Mutating a nanobody against a Streptosporangiaceae immunity protein

The target is immunity protein 35 of a polymorphic toxin system from Streptosporangiaceae.

Target sequence: MNADRLVAGRRPRPLTAAECAERLRRELEKYGVTAEVHAGFGLALVSVWADLVVWTDGRWFRWRSGRISINGRPVYAFAPASDVVTAARRVAQRYGQLRQQYPPPPWLAEGSS

Starting nanobody, numbered sequentially rather than by an antibody scheme: DVQLVESGGGLVQPGGSLRLSCAASGRTLSDLILGWFRQAPGKEREFIGAISPSGGSAYYALSEKGRFTISRDNSKNTLYLQMNSLRPEDTAVYYCAAAYFFRSRYRNLKAYWGQGTLVTVSS

A model of the two together, with the target as the first chain:
């Protein structure tokens, strides 16, 4: 491995926050999860459901885990933005928890279940 | 066009609290990410945090130590910054900002900035 070649600019350009958020949105579609992307200030968010908003700075995804610390503050889950497949799986799991806890009324239910 | 006006700055003793407001006119902000920034003399503008369009989720810079809380009231078209346990190092001009961005696009459009409000923390 030639370290000079790696430093000299063969490194892939870093993804922007918006690009990372869009990748997550697309990956969530594989789980039947619809989401919206918003971006600004070098940040982006993927709005999945009520209290499920996934923020990214292009390096990490962050969302509320559903737990509250002893100080009354939300506990956050994190995943590397470089591993969107794992991030999407974990976000989809959280979405499933929320739907179980707060199921929609039958006339607003999505999908075949 | 959006006009943003910050208020609530002033002189406060170390350990004190202040609540900054940012009122918007010219456009409803409810579909935008809103943020707070500050700039101390001789330093670069520093990101404090941002809040989702609904106000249900906030993102704070890693350097933020849990002393600041961002909130918004979309019915009043207003953004807030609650600052507690203030220190002399928090002395800065504080700016609110709104980002305008097309969904599913990677291009940043325009950010709107307020004029700033001065916070001085000194005994």
């Amino acid at each position: 491995m030639n370290a000079d070649r790696l430093v000299a600019g063969r490194r892939p350009r870093p993804l922007t926050a918006a690009e990372c958020a869009e990748r997550l949105r697309r990956e969530l579609e594989k789980y039947g999860v619809t989401a919206e992307v918003h971006a600004g200030f070098g940040l982006a968010l993927v709005s999945v459901w009520a209290d499920l908003v996934v923020w990214t700075d292009g390096r990490w995804f962050r969302w509320r885990s559903g737990r509250i610390s002893i100080n009354g503050r939300p506990v956050y889950a994190f995943a590397p933005a470089s591993d969107v497949v794992t991030a999407a799986r974990r976000v989809a799991q959280r979405y499933g928890q929320l739907r179980q806890q707060y199921p929609p009324p039958p006339w607003l239910a999505e999908g075949s279940s | 066009d959006v006009q943003l006006v910050e208020s609530g700055g002033g002189l406060v003793q170390p350990g004190g609290s202040l609540r900054l407001s940012c009122a918007a006119s010219g456009r409803t902000l409810s579909d935008l990410i809103l943020g707070w920034f500050r700039q101390a003399p001789g330093k670069e503008r520093e990101f404090i945090g941002a809040i989702s369009p609904s106000g249900g989720s906030a993102y704070y810079a890693l350097s933020e130590k849990g002393r600041f809380t961002i909130s918004r009231d979309n019915s009043k078209n207003t953004l807030y910054l609650q600052m507690n346990s203030l220190r002399p190092e928090d002395t800065a001009v504080y700016y609110c900002a709104a980002a305008y961005f097309f969904r599913s696009r990677y291009r940043n459009l325009k950010a709107y900035w307020g004029q700033g409000t001065l916070v001085t923390v000194s005994s």

All structures and effects on binding described here are a prediction model's estimates, and none has been measured.

1. The first design makes two mutations in the nanobody, G56R in CDR2 and A99E in CDR3. G56 has no steady contact with the target, while A99 rests against target F41. The design is predicted to bind more tightly and becomes the parent sequence. R56 packs against target A50 and forms a salt bridge with target D51. E99 lies against target G40 and F41 and hydrogen-bonds to the F41 backbone. Either new polar interaction could explain the gain.

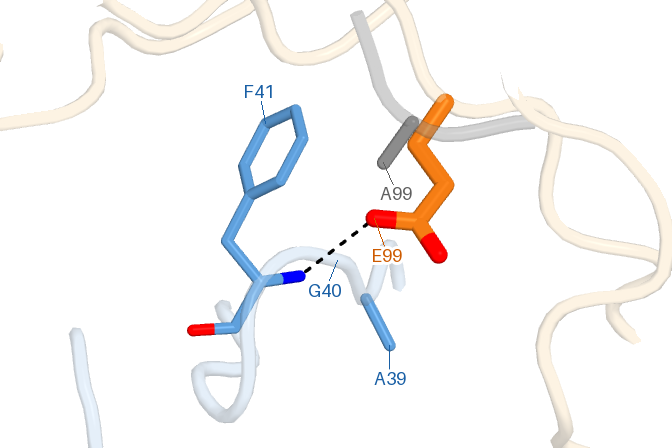
A99E beside target A39, G40 and F41, with the old side chain in gray, the new one in orange and target residues in blue. Only one of the repeated predictions is pictured each time, with dashes for its possible hydrogen bonds; the text counts only contacts that most of the models share.

2. F102S replaces a CDR3 phenylalanine that has no lasting contact with the target. Predicted binding is tighter, and S102 joins the parent sequence. The serine makes no steady contact either, so the contacts do not explain the improvement.

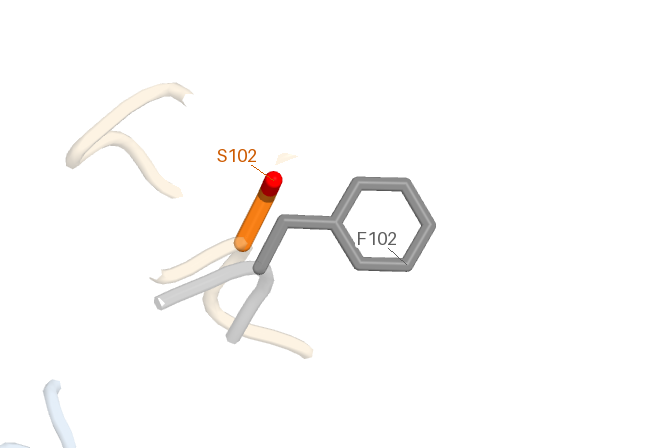
F102S, with no target residue close enough to draw.

3. I33Q and G35V both alter CDR1. I33 nestles among target H38, A39, F41 and L45, and G35 only grazes F41. This design is predicted to bind much more weakly, and no reliable bound arrangement emerges. Glutamine may be too polar for this largely hydrophobic patch, or valine may crowd target F41.

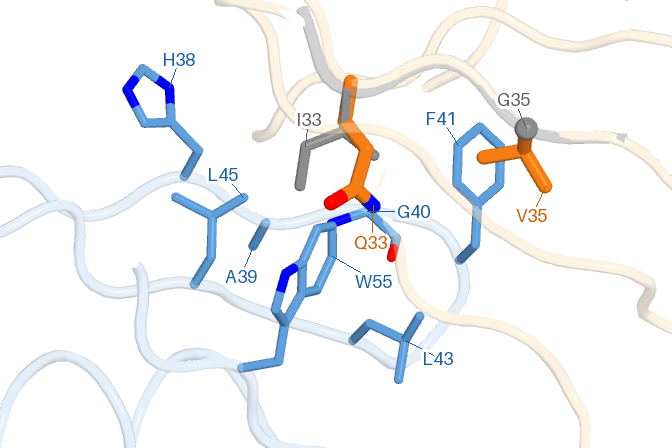
I33Q and G35V, overlaid on the parent's pose near target H38, A39, F41 and L45.

4. R56L and Y59G come together in CDR2. R56 pairs with target D51 and both touches target A50 and hydrogen-bonds to its backbone, while Y59 lies against target L43 and W55. Binding is expected to be much weaker, and the nanobody cannot be placed with confidence. Leucine cannot form a salt bridge and glycine has no ring to cover hydrophobic surface, so both losses may contribute.

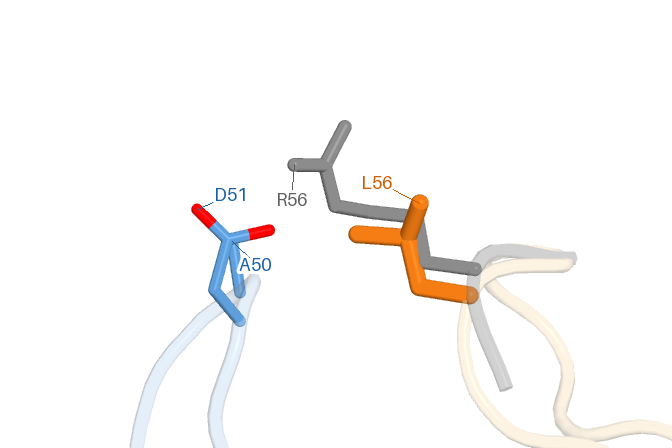
R56L, overlaid on the parent's pose near target A50 and D51.

5. A97W and E99F put aromatic rings into CDR3. Both original residues touch target F41, and E99 also bonds to its backbone. The result is much weaker predicted binding, with no dependable model of the complex. There is probably too little room for two large rings, and phenylalanine also lacks glutamate's hydrogen-bonding group.

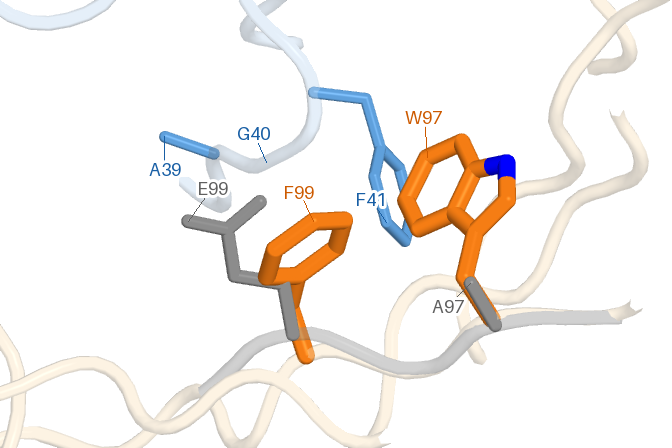
A97W and E99F, overlaid on the parent's pose near target A39, G40 and F41.

6. P53G removes a CDR2 proline that sits against target H38. The design is predicted to bind much more weakly, and its position on the target is uncertain. Proline offers a small nonpolar surface and restricts the backbone, so glycine plausibly costs both the packing and the loop's shape.

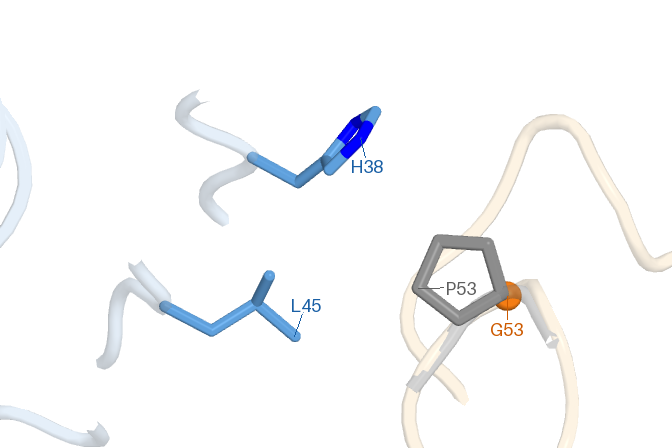
P53G beside target H38 and L45.

7. Y106E changes a CDR3 tyrosine that touches and hydrogen-bonds to E22, on a target helix. Predicted binding is weaker. E106 finds no steady partner, and nanobody F101 loses contact with target A18, although nanobody S57 gains packing against target W55. Repulsion between the new glutamate and target E22 is a likely cause.

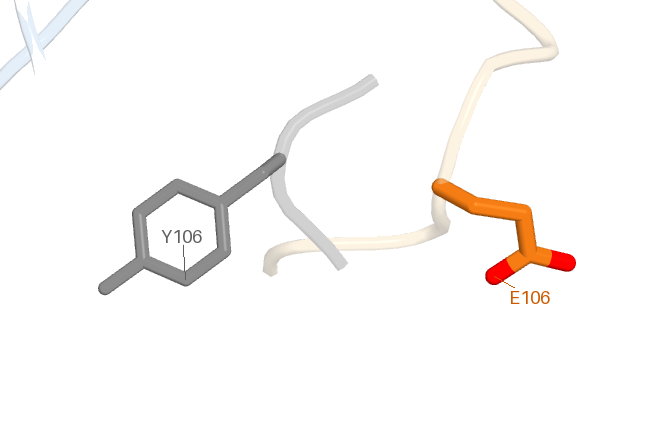
Y106E, with the parent overlaid on the new pose and no target residue close enough to draw.

8. D31L replaces a CDR1 aspartate that only brushes target H38. Predicted binding is essentially unchanged, and the parent sequence keeps D31. Leucine makes the same glancing contact, while nanobody Y106 picks up packing against target A18. Position 31 seems too peripheral for this swap to matter.

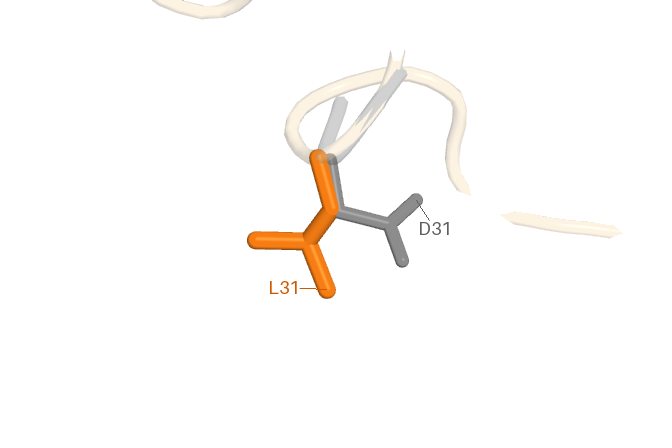
D31L, with no target residue close enough to draw.

9. P53S and R56G alter two CDR2 contacts, the proline's with target H38 and the arginine's with target A50 and D51. The pair is predicted to bind much more weakly and yields no trustworthy complex. Design 6 suggests that losing the proline could be enough, so the arginine's share is unknown.

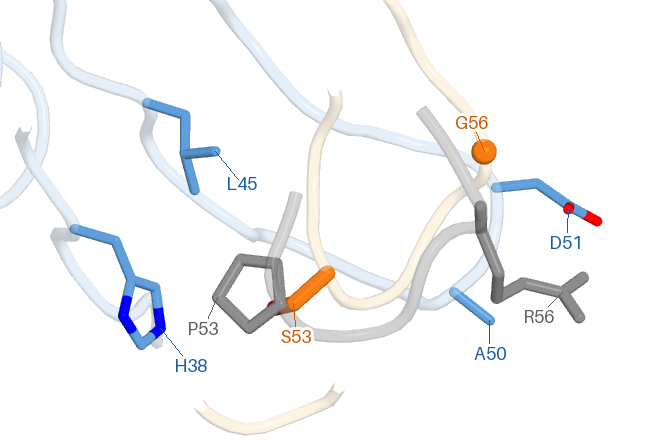
P53S and R56G beside target H38, L45, A50 and D51.

10. E99L exchanges the glutamate that lies against target G40 and F41 and bonds to the F41 backbone. Modelled binding is much weaker, with no well-defined placement. Leucine is of broadly similar size, but branched and nonpolar. This suggests that the site needs a hydrogen-bond acceptor for the target backbone, which hydrophobic bulk cannot replace.

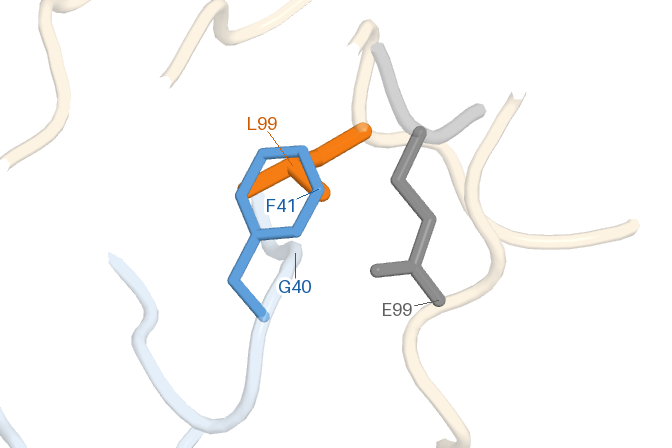
E99L, overlaid on the parent's pose near target G40 and F41.

11. L32Y changes a CDR1 leucine that makes no steady target contact. The design is predicted to bind more tightly, and Y32 is carried forward. The tyrosine has no steady contact either, and nanobody Y106 loses its hydrogen bond to target E22. The contacts leave the gain unexplained, though an effect on the loop carrying nanobody I33 is possible.

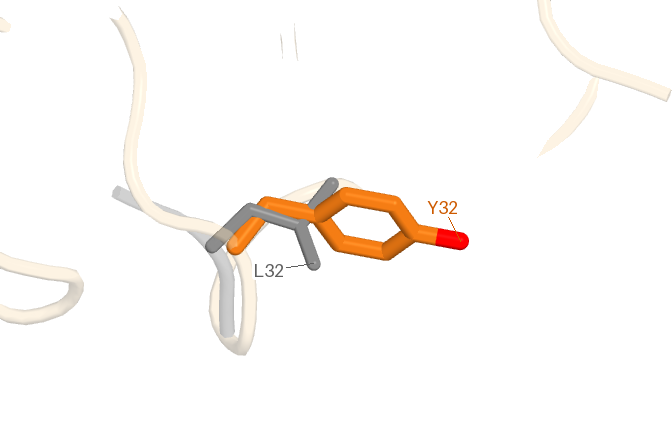
L32Y, with no target residue close enough to draw.

12. Y106R and R107E change neighbors in CDR3. Y106 now lies against target E19 and E22 and bonds to the backbone of target A18, while R107 has no regular partner on the target. Much weaker binding is predicted. R106 touches target E22 without forming a salt bridge, E107 has no steady contact, and nanobody N108 loses its hydrogen bond to the backbone of target A39. The loop may shift, or the new glutamate may be unwelcome near the acidic helix.

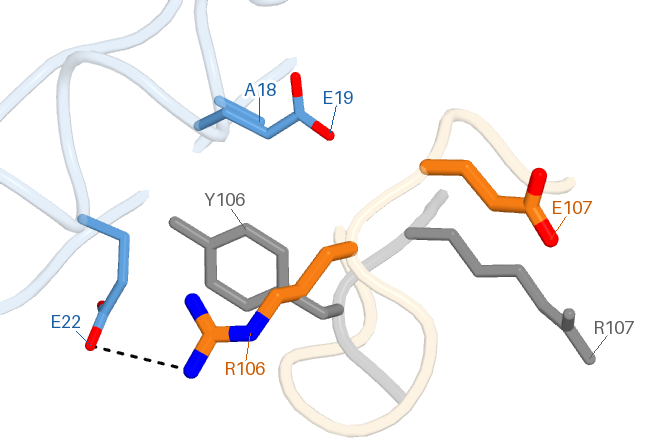
Y106R and R107E beside target A18, E19 and E22.

13. Y59F is paired with F101L. Y59 covers target L43 and W55, and F101 in CDR3 spans target A18, V37, H38 and A39. The design is expected to bind much more weakly. F59 keeps both contacts, but L101 reaches only target A39, and nanobody N108 loses its bond to that residue's backbone. The missing ring at 101 is the likelier cause, although neither mutation is tested alone.

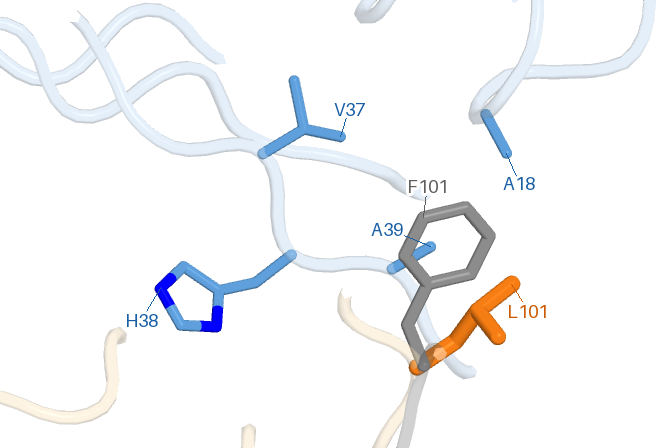
F101L beside target A18, V37, H38 and A39.

14. I51M and Y59E both fall in CDR2, where I51 skims target W55 and Y59 rests on target L43 and W55. Predicted binding is much weaker, and the bound geometry is unresolved. A carboxylate is probably a poor substitute for a ring on this hydrophobic surface, though the methionine may also contribute.

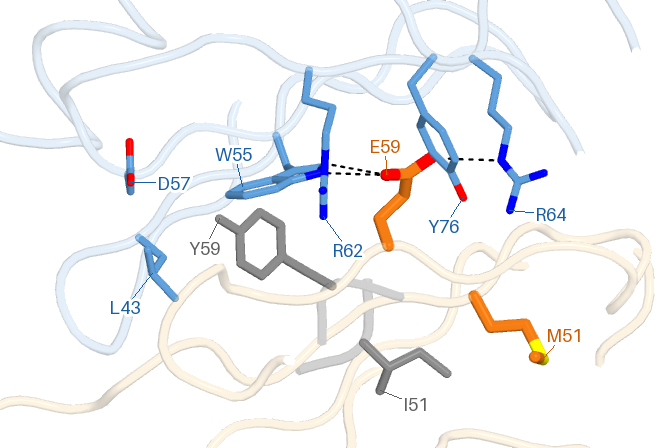
I51M and Y59E near target L43, W55, D57 and R62.

15. F101Y and Y106N alter two CDR3 rings. F101 contacts target A18, V37, H38 and A39, and Y106 engages target A18, E19 and E22. This design is predicted to bind more tightly, and both mutations enter the parent sequence. Y101 keeps the phenylalanine's contacts, N106 makes no steady ones, and nanobody R103 gains a salt bridge with target E22. That pairing may more than repay the loss of Y106, but the credit cannot be divided between the mutations. Unlike the glutamate in design 7, asparagine brings no negative charge toward the helix.

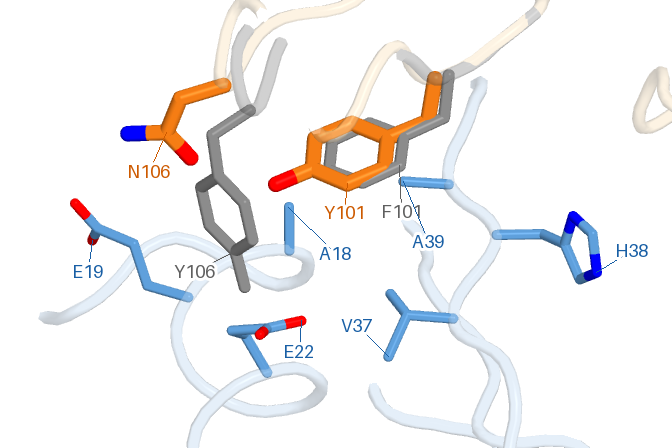
F101Y and Y106N beside target A18, E19, E22, V37, H38 and A39.

16. S57F enlarges a CDR2 serine that touches target V53 and hydrogen-bonds to target W55. The prediction is for much weaker binding. F57 reaches target A50, D51, V53 and R64, but the bond to W55 is gone and nanobody R56 no longer packs against target A50. Elsewhere, nanobody Y101 gains a hydrogen bond to target E22, and nanobody N108 packs against target A39. The added contacts apparently cannot make up for a small, well-placed polar residue.

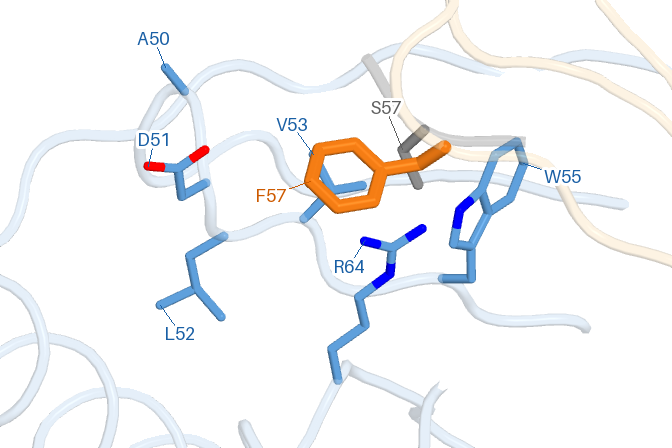
S57F beside target A50, D51, V53, W55 and R64.

17. E99R reverses the charge of the residue that lies along target G40 and F41 and bonds to the F41 backbone. The design is predicted to bind much more weakly, with no convincing fit to the target. Arginine's side chain is longer and donates hydrogen bonds, so the result agrees with the proposed need for an acceptor here.

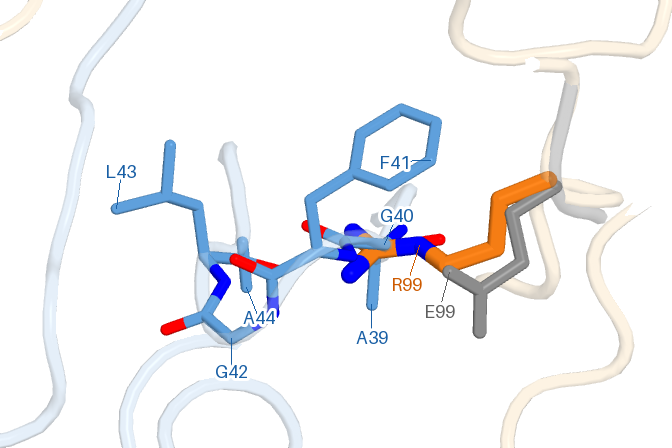
E99R, overlaid on the parent's pose near target A39 through A44.

18. A97F and E99L change two CDR3 residues that both lean on target F41, with E99 also touching target G40 and bonding to the F41 backbone. Computed binding is much weaker, and no reliable complex is found. E99L was already very costly alone in design 10, so this says little about phenylalanine at 97.

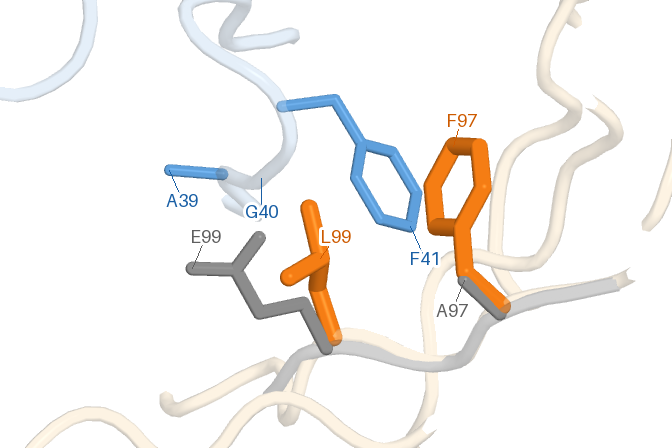
A97F and E99L, overlaid on the parent's pose near target A39, G40 and F41.

19. I33S is combined with S57V. I33 sits among target H38, A39, F41 and L45, while S57 touches target V53 and bonds to target W55. The design is predicted to bind much more weakly and cannot be confidently positioned. Serine at 33 probably leaves hydrophobic surface uncovered, and valine at 57 has no hydroxyl to offer. Either could account for the loss.

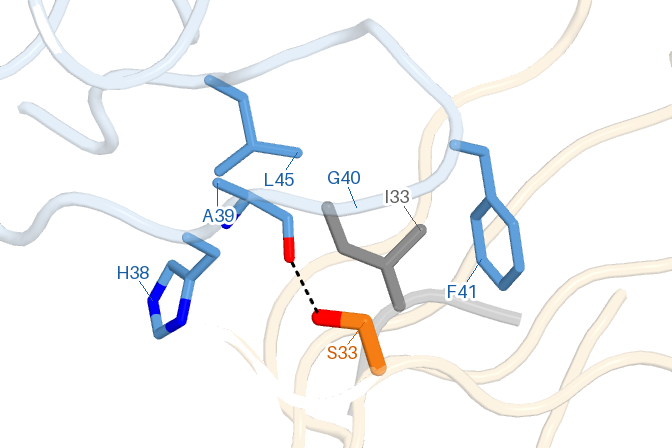
I33S beside target H38, A39, G40, F41 and L45.

The best sequence overall is design 15, which carries L32Y, G56R, A99E, F101Y, F102S and Y106N. It is predicted to bind much more tightly than the starting nanobody, and its interface is modelled with confidence.

Final sequence: DVQLVESGGGLVQPGGSLRLSCAASGRTLSDYILGWFRQAPGKEREFIGAISPSGRSAYYALSEKGRFTISRDNSKNTLYLQMNSLRPEDTAVYYCAAEYYSRSRNRNLKAYWGQGTLVTVSS

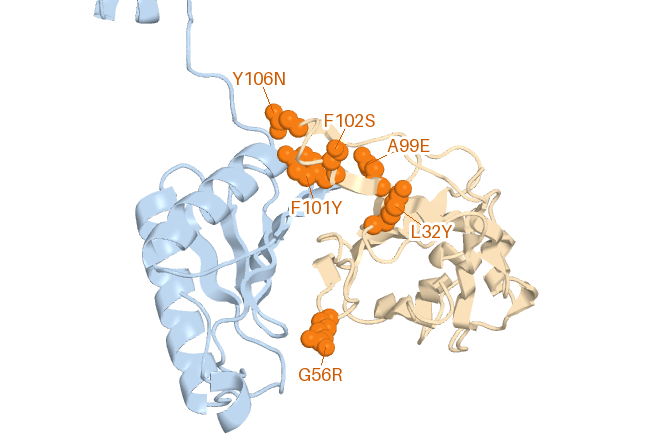
The final complex, with the target in pale blue, the nanobody in pale orange and the side chains that differ from the start as orange spheres.

The predictions favor a binder that covers the target's hydrophobic surface around F41, L43, L45 and W55 while satisfying nearby polar groups. Nanobody I33, F37, A97 and E99 surround target F41, and nanobody F47 and Y59 cover target L43, with Y59 extending to target W55 and R62. Single mutations give the clearest support to glutamate at 99 for the target backbone, proline at 53 against target H38, and a small polar serine at 57 beside target W55.

Paired mutations suggest, less firmly, that the binder needs a hydrophobic side chain at 33, small residues at 35 and 97, aromatic rings at 59 and 101, and arginine at 56. That arginine still touches target A50 in the final model, though its salt bridge is no longer seen. Nanobody R103 pairs with target E22 despite lying near the like-charged target R25, and nanobody N108 bonds to the backbone of target A39. Tyrosine at 32 and serine at 102 are favored for reasons the contacts do not reveal.

The predictions argue against nonpolar or positive replacements for the binder's E99, glycine at 53, a bulky ring at 57 and negative charge at 106. Designs that strip the hydrophobic side chain from 33, or the ring from 59 or 101, also fare poorly.